The target is the MIP18 family-like domain-containing protein.

Target sequence: MQLKLTAKQIKTKLTEVMDPELNISIVDLGLVYEVKITKNKVHVIMTLTTIGCPLFATIEAQVKDKIKELGINEKDVTLELTFDPPWSMEKMSKKGRAMLGI

Starting binder sequence: SREIRREFRRLVEEFFRLVDENPSERRERLRLLREARRAYRRGRSSREVHAALLRVIHSVRDHRLRRELIRVILKISALQNRELAEELRERRQ

Co-folded model of the target and the binder:
């Protein structure tokens, strides 16, 4: 009855969640700060590139959908939105930076 | 802070310079550009100016210009996140 998912596997799955304004995955943008797994519960700590973006609810739904595809109930997934530390371009993956030509 | 506001203004002005260097895109996006310039000149919040600039980006068809504008807007986003982080630290006392 136990899923043997790792934070790495969950973060890899989250590469399928796209920032709808930039059309770059939230992982490649560096928005996913940490993924924690405890007692079959998943906690995702993440940020946004803009404050007050109406897209957080959309991104939250997509994150939960993708983690559900890995067999984890939506009720066991929580997202924490933070702006500390502040996001910067240095948090982008090499792939994400290449997509923007930087 | 004063440095954040100064850098914000520099980046917004860089955004407009990049569009001005592409006259066909400037002409095709004129209404959206006027809205963004008005928000900026009236001293609207950085979030309102940022949203107006994003609307311009979404309309730009030249992919090289669009990538340059996205790079500028991401730098603006980083400034906004720094400012919010400072505000949140002050509120946690």
């Amino acid at each position: 009855m136990q899923l043997k998912l790792t934070a790495k596997q969950i973060k890899t799955k989250l590469t399928e969640v796209m920032d709808p304004e930039l059309n770059i995955s939230i992982v490649d943008l560096g928005l996913v700060y940490e993924v924690k797994i405890t007692k079959n519960k998943v906690h995702v700590i993440m940020t946004l590139t803009t404050i007050g973006c109406p897209l957080f609810a959309t991104i939250e739904a997509q994150v939960k959908d993708k983690i559900k595809e890995l067999g984890i109930n939506e009720k066991d997934v929580t997202l924490e939105l933070t702006f500390d530390p502040p996001w910067s371009m240095e948090k982008m993956s090499k792939k994400g930076r290449a997509m923007l030509g930087i | 802070s004063r440095e954040i506001r100064r850098e914000f203004r520099r980046l917004v002005e860089e955004f407009f310079r990049l569009v001005d260097e592409n006259p066909s895109e400037r002409r095709e996006r004129l209404r959206l550009l006027r809205e963004a310039r008005r928000a900026y000149r009236r001293g609207r919040s950085s979030r309102e100016v940022h949203a107006a600039l994003l609307r311009v980006i979404h309309s730009v068809r030249d992919h090289r210009l669009r990538r340059e504008l996205i790079r500028v807007i991401l730098k603006i986003s980083a400034l906004q996140n720094r400012e919010l982080a400072e505000e949140l630290r002050e509120r946690r006392q």

All structures and binding effects here are model predictions, and experiments might show otherwise.

Round 1 applies the swap R66Y to the starting binder and is predicted to be binding-neutral. Position 66 lies in helix 4 of the binder, and neither arginine nor tyrosine keeps a stable contact with the target from there. Elsewhere, binder N81 gains a hydrogen bond to the backbone of target W87, while binder H58 loses its bond to the backbone of target E21. The starting design remains the parent sequence, the best design so far and the one that receives the next swap.

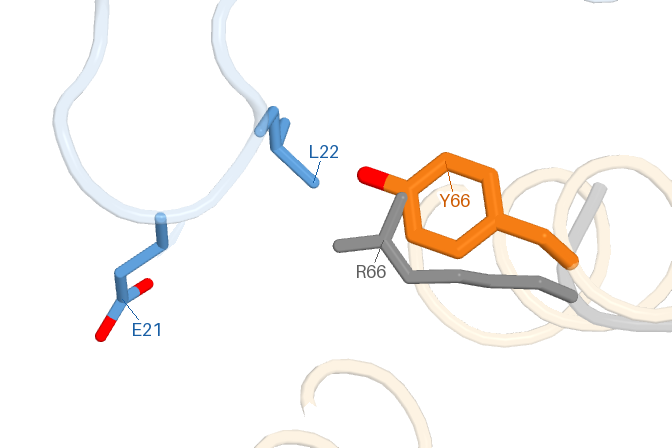
R66Y is shown with target E21 and L22, with the old side chain in gray, the new one in orange and the target residues in blue. Only one of the repeated predictions is pictured each time, with dashes for its possible hydrogen bonds; the text goes by what most predictions agree on, which may be fewer bonds.

Round 2 examines the R47K variant, and the computed result is parity with the parent sequence. From binder helix 3, both arginine and lysine rest against target I51. Each carries its positive charge on a long hydrocarbon stem, which probably lets either supply this contact. R47 is retained.

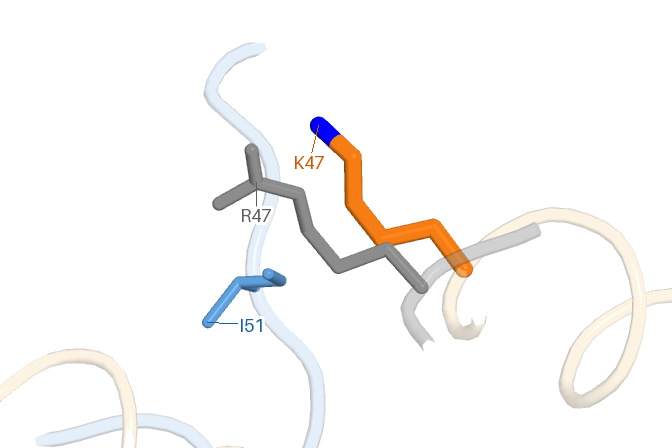
R47K is shown with target I51.

In round 3, the N81Q variant's affinity for the target is estimated to be higher than that of the parent sequence. In binder helix 4, N81 lies against target F83 and P86. Glutamine keeps these contacts, adds packing with target I51 and W87, and forms hydrogen bonds to the target backbone at L48 and W87. Its extra methylene appears to carry the amide far enough to pair with those backbone groups. The gain comes despite the loss of a salt bridge between binder R89 and target D84, and N81Q is carried forward.

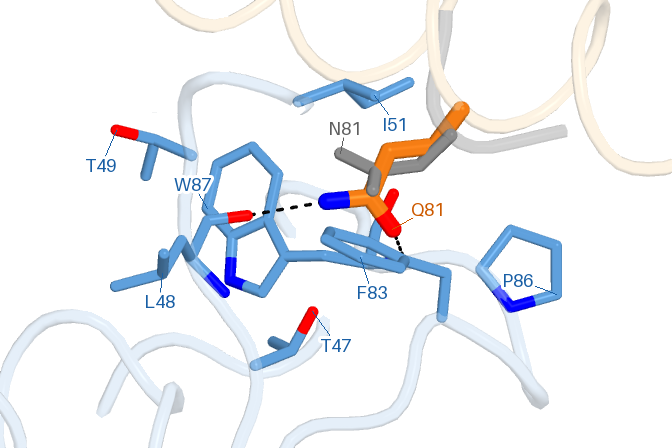
N81Q is shown with target T47, L48, T49, I51, F83, P86 and W87.

Round 4 tests L74I, whose predicted effect on affinity is strongly detrimental. In the parent sequence, L74 of helix 4 sits in a largely nonpolar patch formed by target L22, L29, T49, W87 and M89. The isoleucine variant cannot be placed reliably on the target. Since the two side chains match in size and are both hydrophobic, shape is the likely cause: isoleucine branches next to the backbone and may fit this patch poorly. L74 stays.

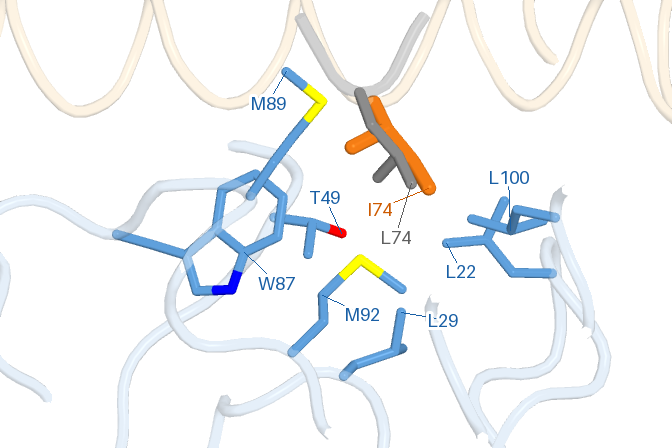
L74I is shown with target L22, L29, T49, W87, M89, M92 and L100.

With Q81E, in round 5, the binder is expected to bind less tightly. The glutamine bonds to the target backbone at L48 and W87, whereas the glutamate variant yields no dependable bound structure. Glutamate has nearly the same shape, but its charged form cannot donate a hydrogen bond and is costly to bury beside target I51, F83 and P86. Either property could account for the loss, and the swap is dropped.

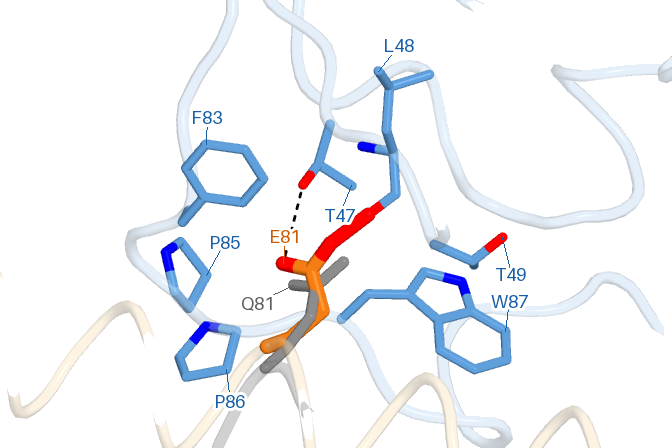
Q81E is shown with target T47, L48, T49, F83, P85, P86 and W87.

Applied to the parent sequence in round 6, Q81M is predicted to disfavor binding strongly. How this variant would sit on the target is uncertain. Methionine is long and flexible enough to suit the nonpolar neighbors, but it cannot replace the amide's hydrogen bonds to target L48 and W87. This suggests that hydrophobic bulk alone is insufficient at binder position 81, and the glutamine is kept.

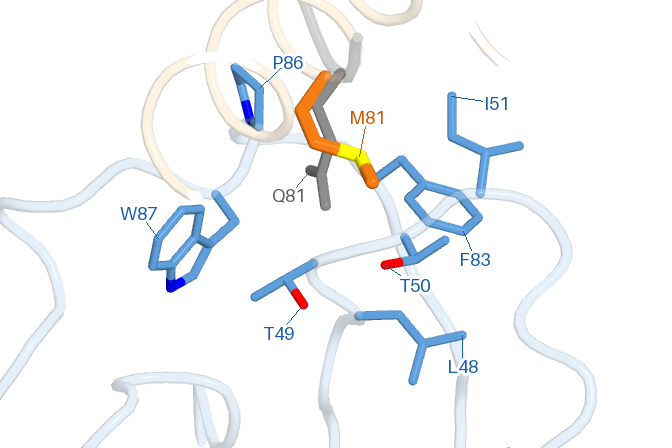
Q81M is shown with target L48, T49, T50, I51, F83, P86 and W87.

Round 7 examines binding of the L74H variant, and the computed result is a large loss relative to the parent sequence. No trustworthy arrangement of the complex emerges. Histidine would put a flat, polar ring where leucine meets target L22, L29, W87 and M89. Together with the isoleucine result, this points to a site that is selective for shape and probably for nonpolar character as well. The binder keeps L74.

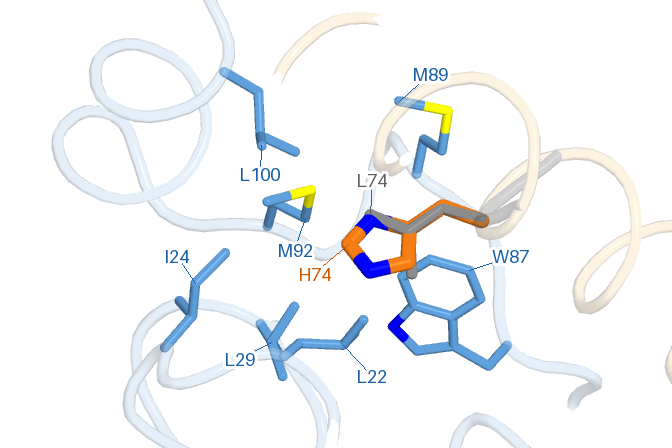
L74H is shown with target L22, I24, L29, W87, M89, M92 and L100, with the variant superimposed on the pose of the parent sequence.

In round 8, the R71E variant's affinity is estimated to be lower than that of the parent sequence. R71, in binder helix 4, lies against target L100 and I102 and forms a hydrogen bond to the L100 backbone. Glutamate touches target M89 and I102 but gives up both the packing and the bond at L100, and binder L74 also loses contact with target L22. A carboxylate is plausibly a poor partner for these nonpolar side chains, and the swap is not adopted.

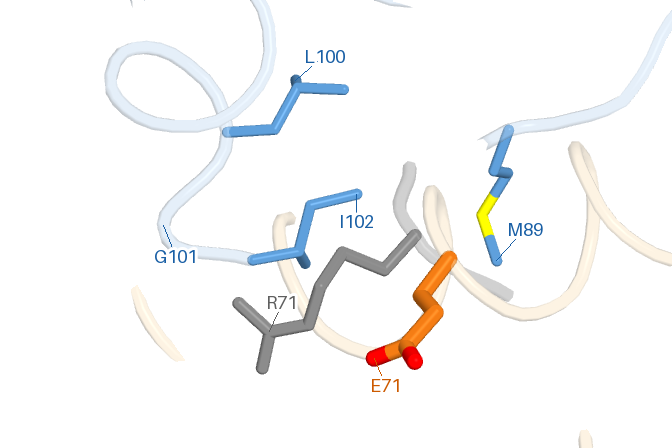
R71E is shown with target M89, L100, G101 and I102.

Round 9 tests A78L, whose expected effect on affinity is strongly detrimental. The methyl group of A78, in binder helix 4, sits against target W87. With leucine there, the binder has no well-defined placement. The helix probably passes so close to the tryptophan that a larger side chain pushes the surfaces apart, so A78 is retained.

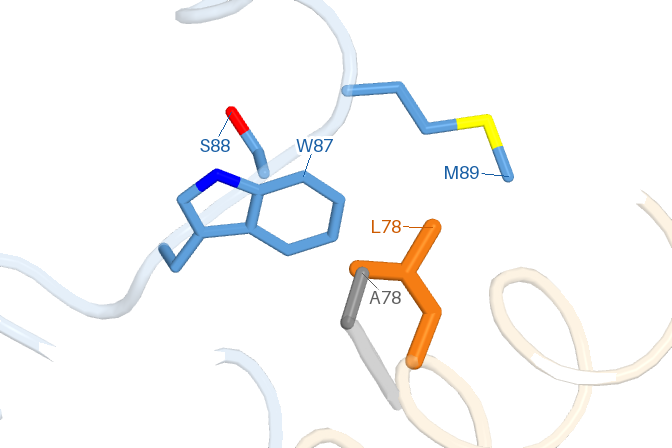
A78L is shown with target W87, S88 and M89.

With S77D, in round 10, the binder is expected to bind less tightly. S77, also in binder helix 4, touches target T49 and forms a hydrogen bond to its backbone. The aspartate variant's structure is too uncertain to supply contacts. A larger, charged group that lacks serine's hydroxyl donor may be unable to make the same close approach, and the parent sequence is unchanged.

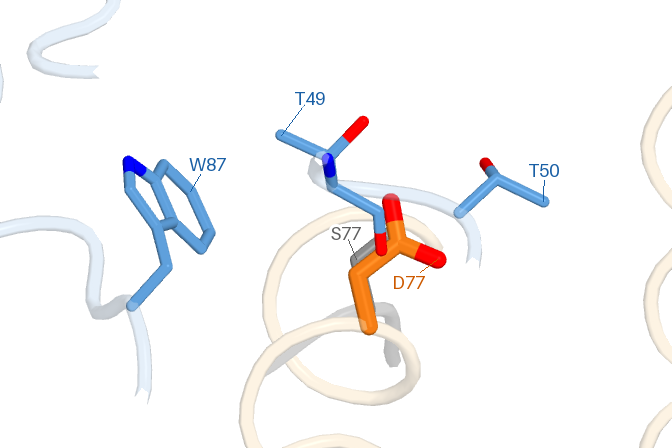
S77D is shown with target T49, T50 and W87.

Applied to the parent sequence in round 11, R71F is predicted to favor binding. Phenylalanine gives up the arginine's hydrogen bond and packing at target L100 and settles against target M89 and I102. Glutamate reaches these same residues with the opposite outcome, so the chemistry of the contact seems to be what matters. An uncharged aromatic ring can cover methionine and isoleucine without the cost of stripping water from a charge. R71F joins N81Q in the parent sequence.

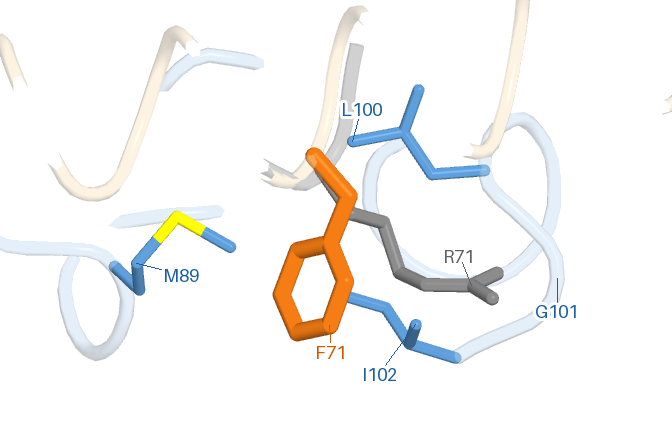
R71F is shown with target M89, L100, G101 and I102.

Round 12 examines the F71D variant, and the modelled result is a large loss of binding relative to the new parent sequence. The ring that covers target M89 and I102 is removed, and no reliable complex is obtained. Aspartate is short, negatively charged and offers little nonpolar surface, so the result agrees with the preference inferred from glutamate and phenylalanine. F71 stays.

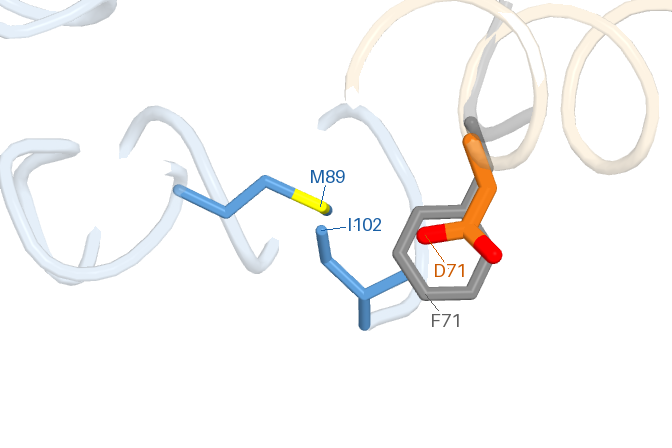
F71D is shown with target M89 and I102.

In round 13, the L54M variant's affinity is estimated to be lower than that of the parent sequence. L54, in binder helix 3, only grazes target E21 and T50, while methionine makes fuller contact with target E21 and L22. These contacts do not explain the loss, and they show that added packing need not improve a design. The swap is discarded.

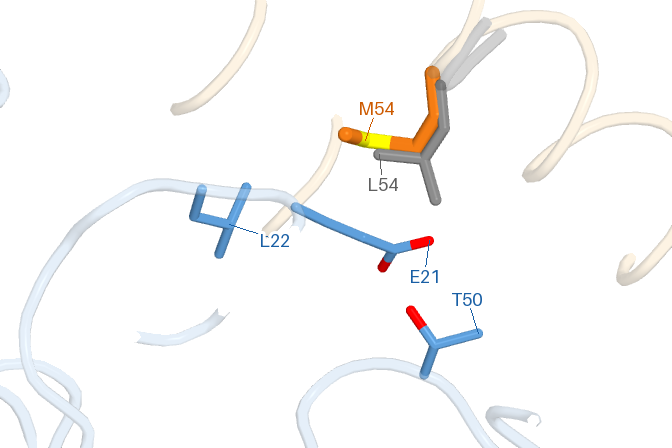
L54M is shown with target E21, L22 and T50.

Round 14 tests R92P, and essentially no effect on affinity is expected. R92, at the end of binder helix 4, just brushes target D84, and proline makes no lasting contact. Proline usually disrupts a helix, but so near the chain's end there is probably little to disrupt. Binder Q81 loses its packing with target F83 and a hydrogen bond that it makes to target T47 in the parent sequence, without evident cost. R92 is retained.

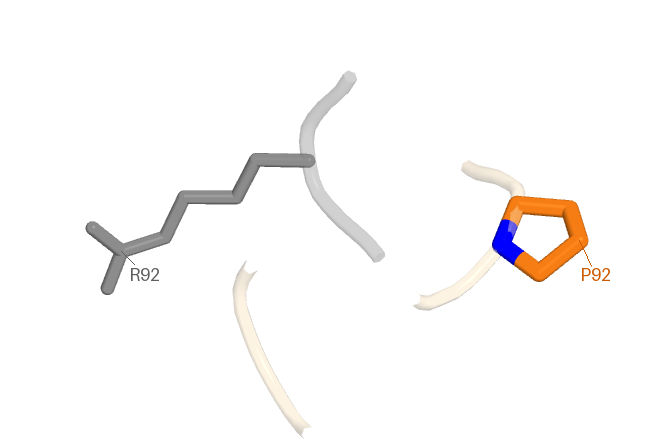
R92P is shown with the old binder superimposed on the new pose and no target residue near enough to be drawn.

With H50Y, in round 15, the binder is expected to bind about as tightly as before. At this position in binder helix 3, histidine and tyrosine both lean on target T50. Either ring apparently serves, and the larger one finds no additional partner. The parent sequence keeps H50.

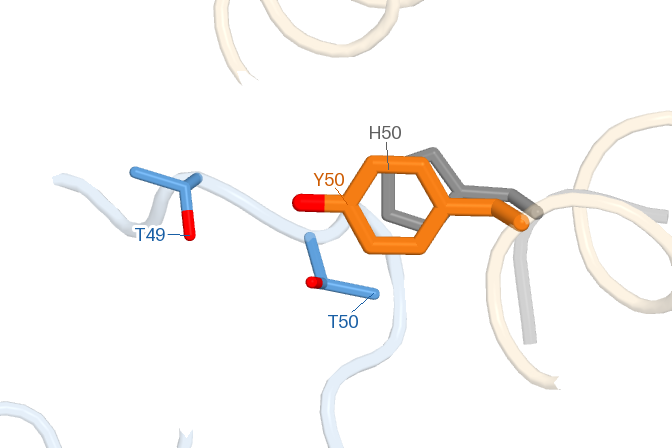
H50Y is shown with target T49 and T50.

Applied to the parent sequence in round 16, Q81H is predicted to favor binding strongly. Histidine preserves the hydrogen bonds to the target backbone at L48 and W87 and the packing with target I51, F83, P86 and W87, while the bond to target T47 disappears. The contacts alone therefore do not explain the gain. One possibility is that the rigid ring presents a donor and an acceptor with less loss of flexibility than glutamine, while offering a flat face to its nonpolar neighbors. That would fit the other residues tried here, since asparagine has less reach and glutamate and methionine lack a donor. Q81H is carried forward.

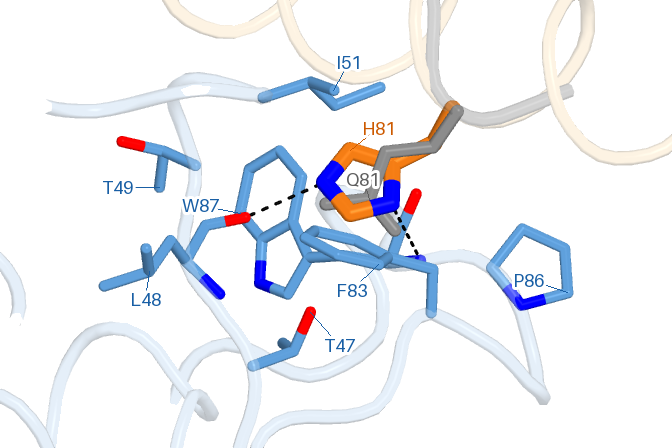
Q81H is shown with target T47, L48, T49, I51, F83, P86 and W87.

Round 17 examines binding of the A78G variant, and the computed result is a large loss relative to the parent sequence. Alanine rests against target W87, whereas glycine makes only faint contact with target W87 and S88. Removing the methyl group probably leaves a gap and may also loosen binder helix 4. Since leucine is disfavored too, the position appears to need a small side chain, and A78 is kept.

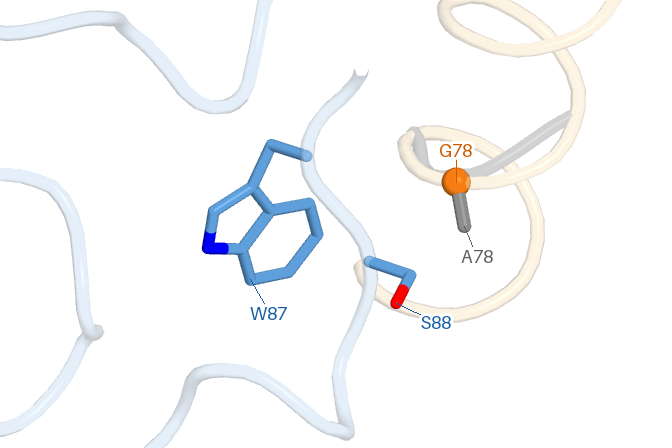
A78G is shown with target W87 and S88.

The best design overall carries R71F and N81H, the latter reached by way of glutamine. It is predicted to bind far better than the starting binder, and its interface is modelled with confidence.

Final binder sequence: SREIRREFRRLVEEFFRLVDENPSERRERLRLLREARRAYRRGRSSREVHAALLRVIHSVRDHRLRRELIFVILKISALQHRELAEELRERRQ

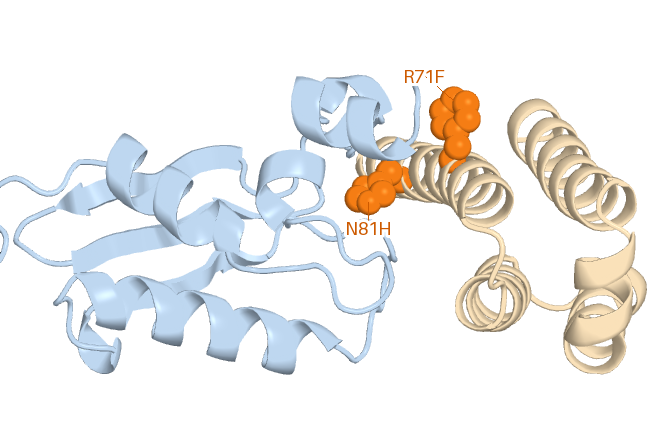
The whole final complex is shown with the target in pale blue, the binder in pale orange and the side chains changed by R71F and N81H as orange spheres.

The predictions favor a binder that engages this target mainly through helix 4, combining closely fitted nonpolar side chains with hydrogen bonds to the backbone of the target's loops. Binder position 81 does best with histidine, followed by glutamine, both of which bond to target L48 and W87 while packing among I51, F83 and P86. Among the residues tried, binder position 71 prefers phenylalanine against target M89 and I102, and position 74 prefers leucine, which in the final design meets target L22, L29, T49, W87, M89 and M92. Small residues suit the close approaches, with binder A78 against target W87 and binder S77 bonded to target T49. Binder H58, R67, I70, L84 and A85 also make contact, although their preferences are untested.

The predictions argue against acidic residues at binder positions 71, 77 and 81, methionine at 54 or 81, isoleucine or histidine at 74, and either added bulk or glycine at 78. The swaps tried at binder positions 47, 50, 66 and 92 make little predicted difference, so the fit along helix 4 from position 71 to 81 deserves the most care.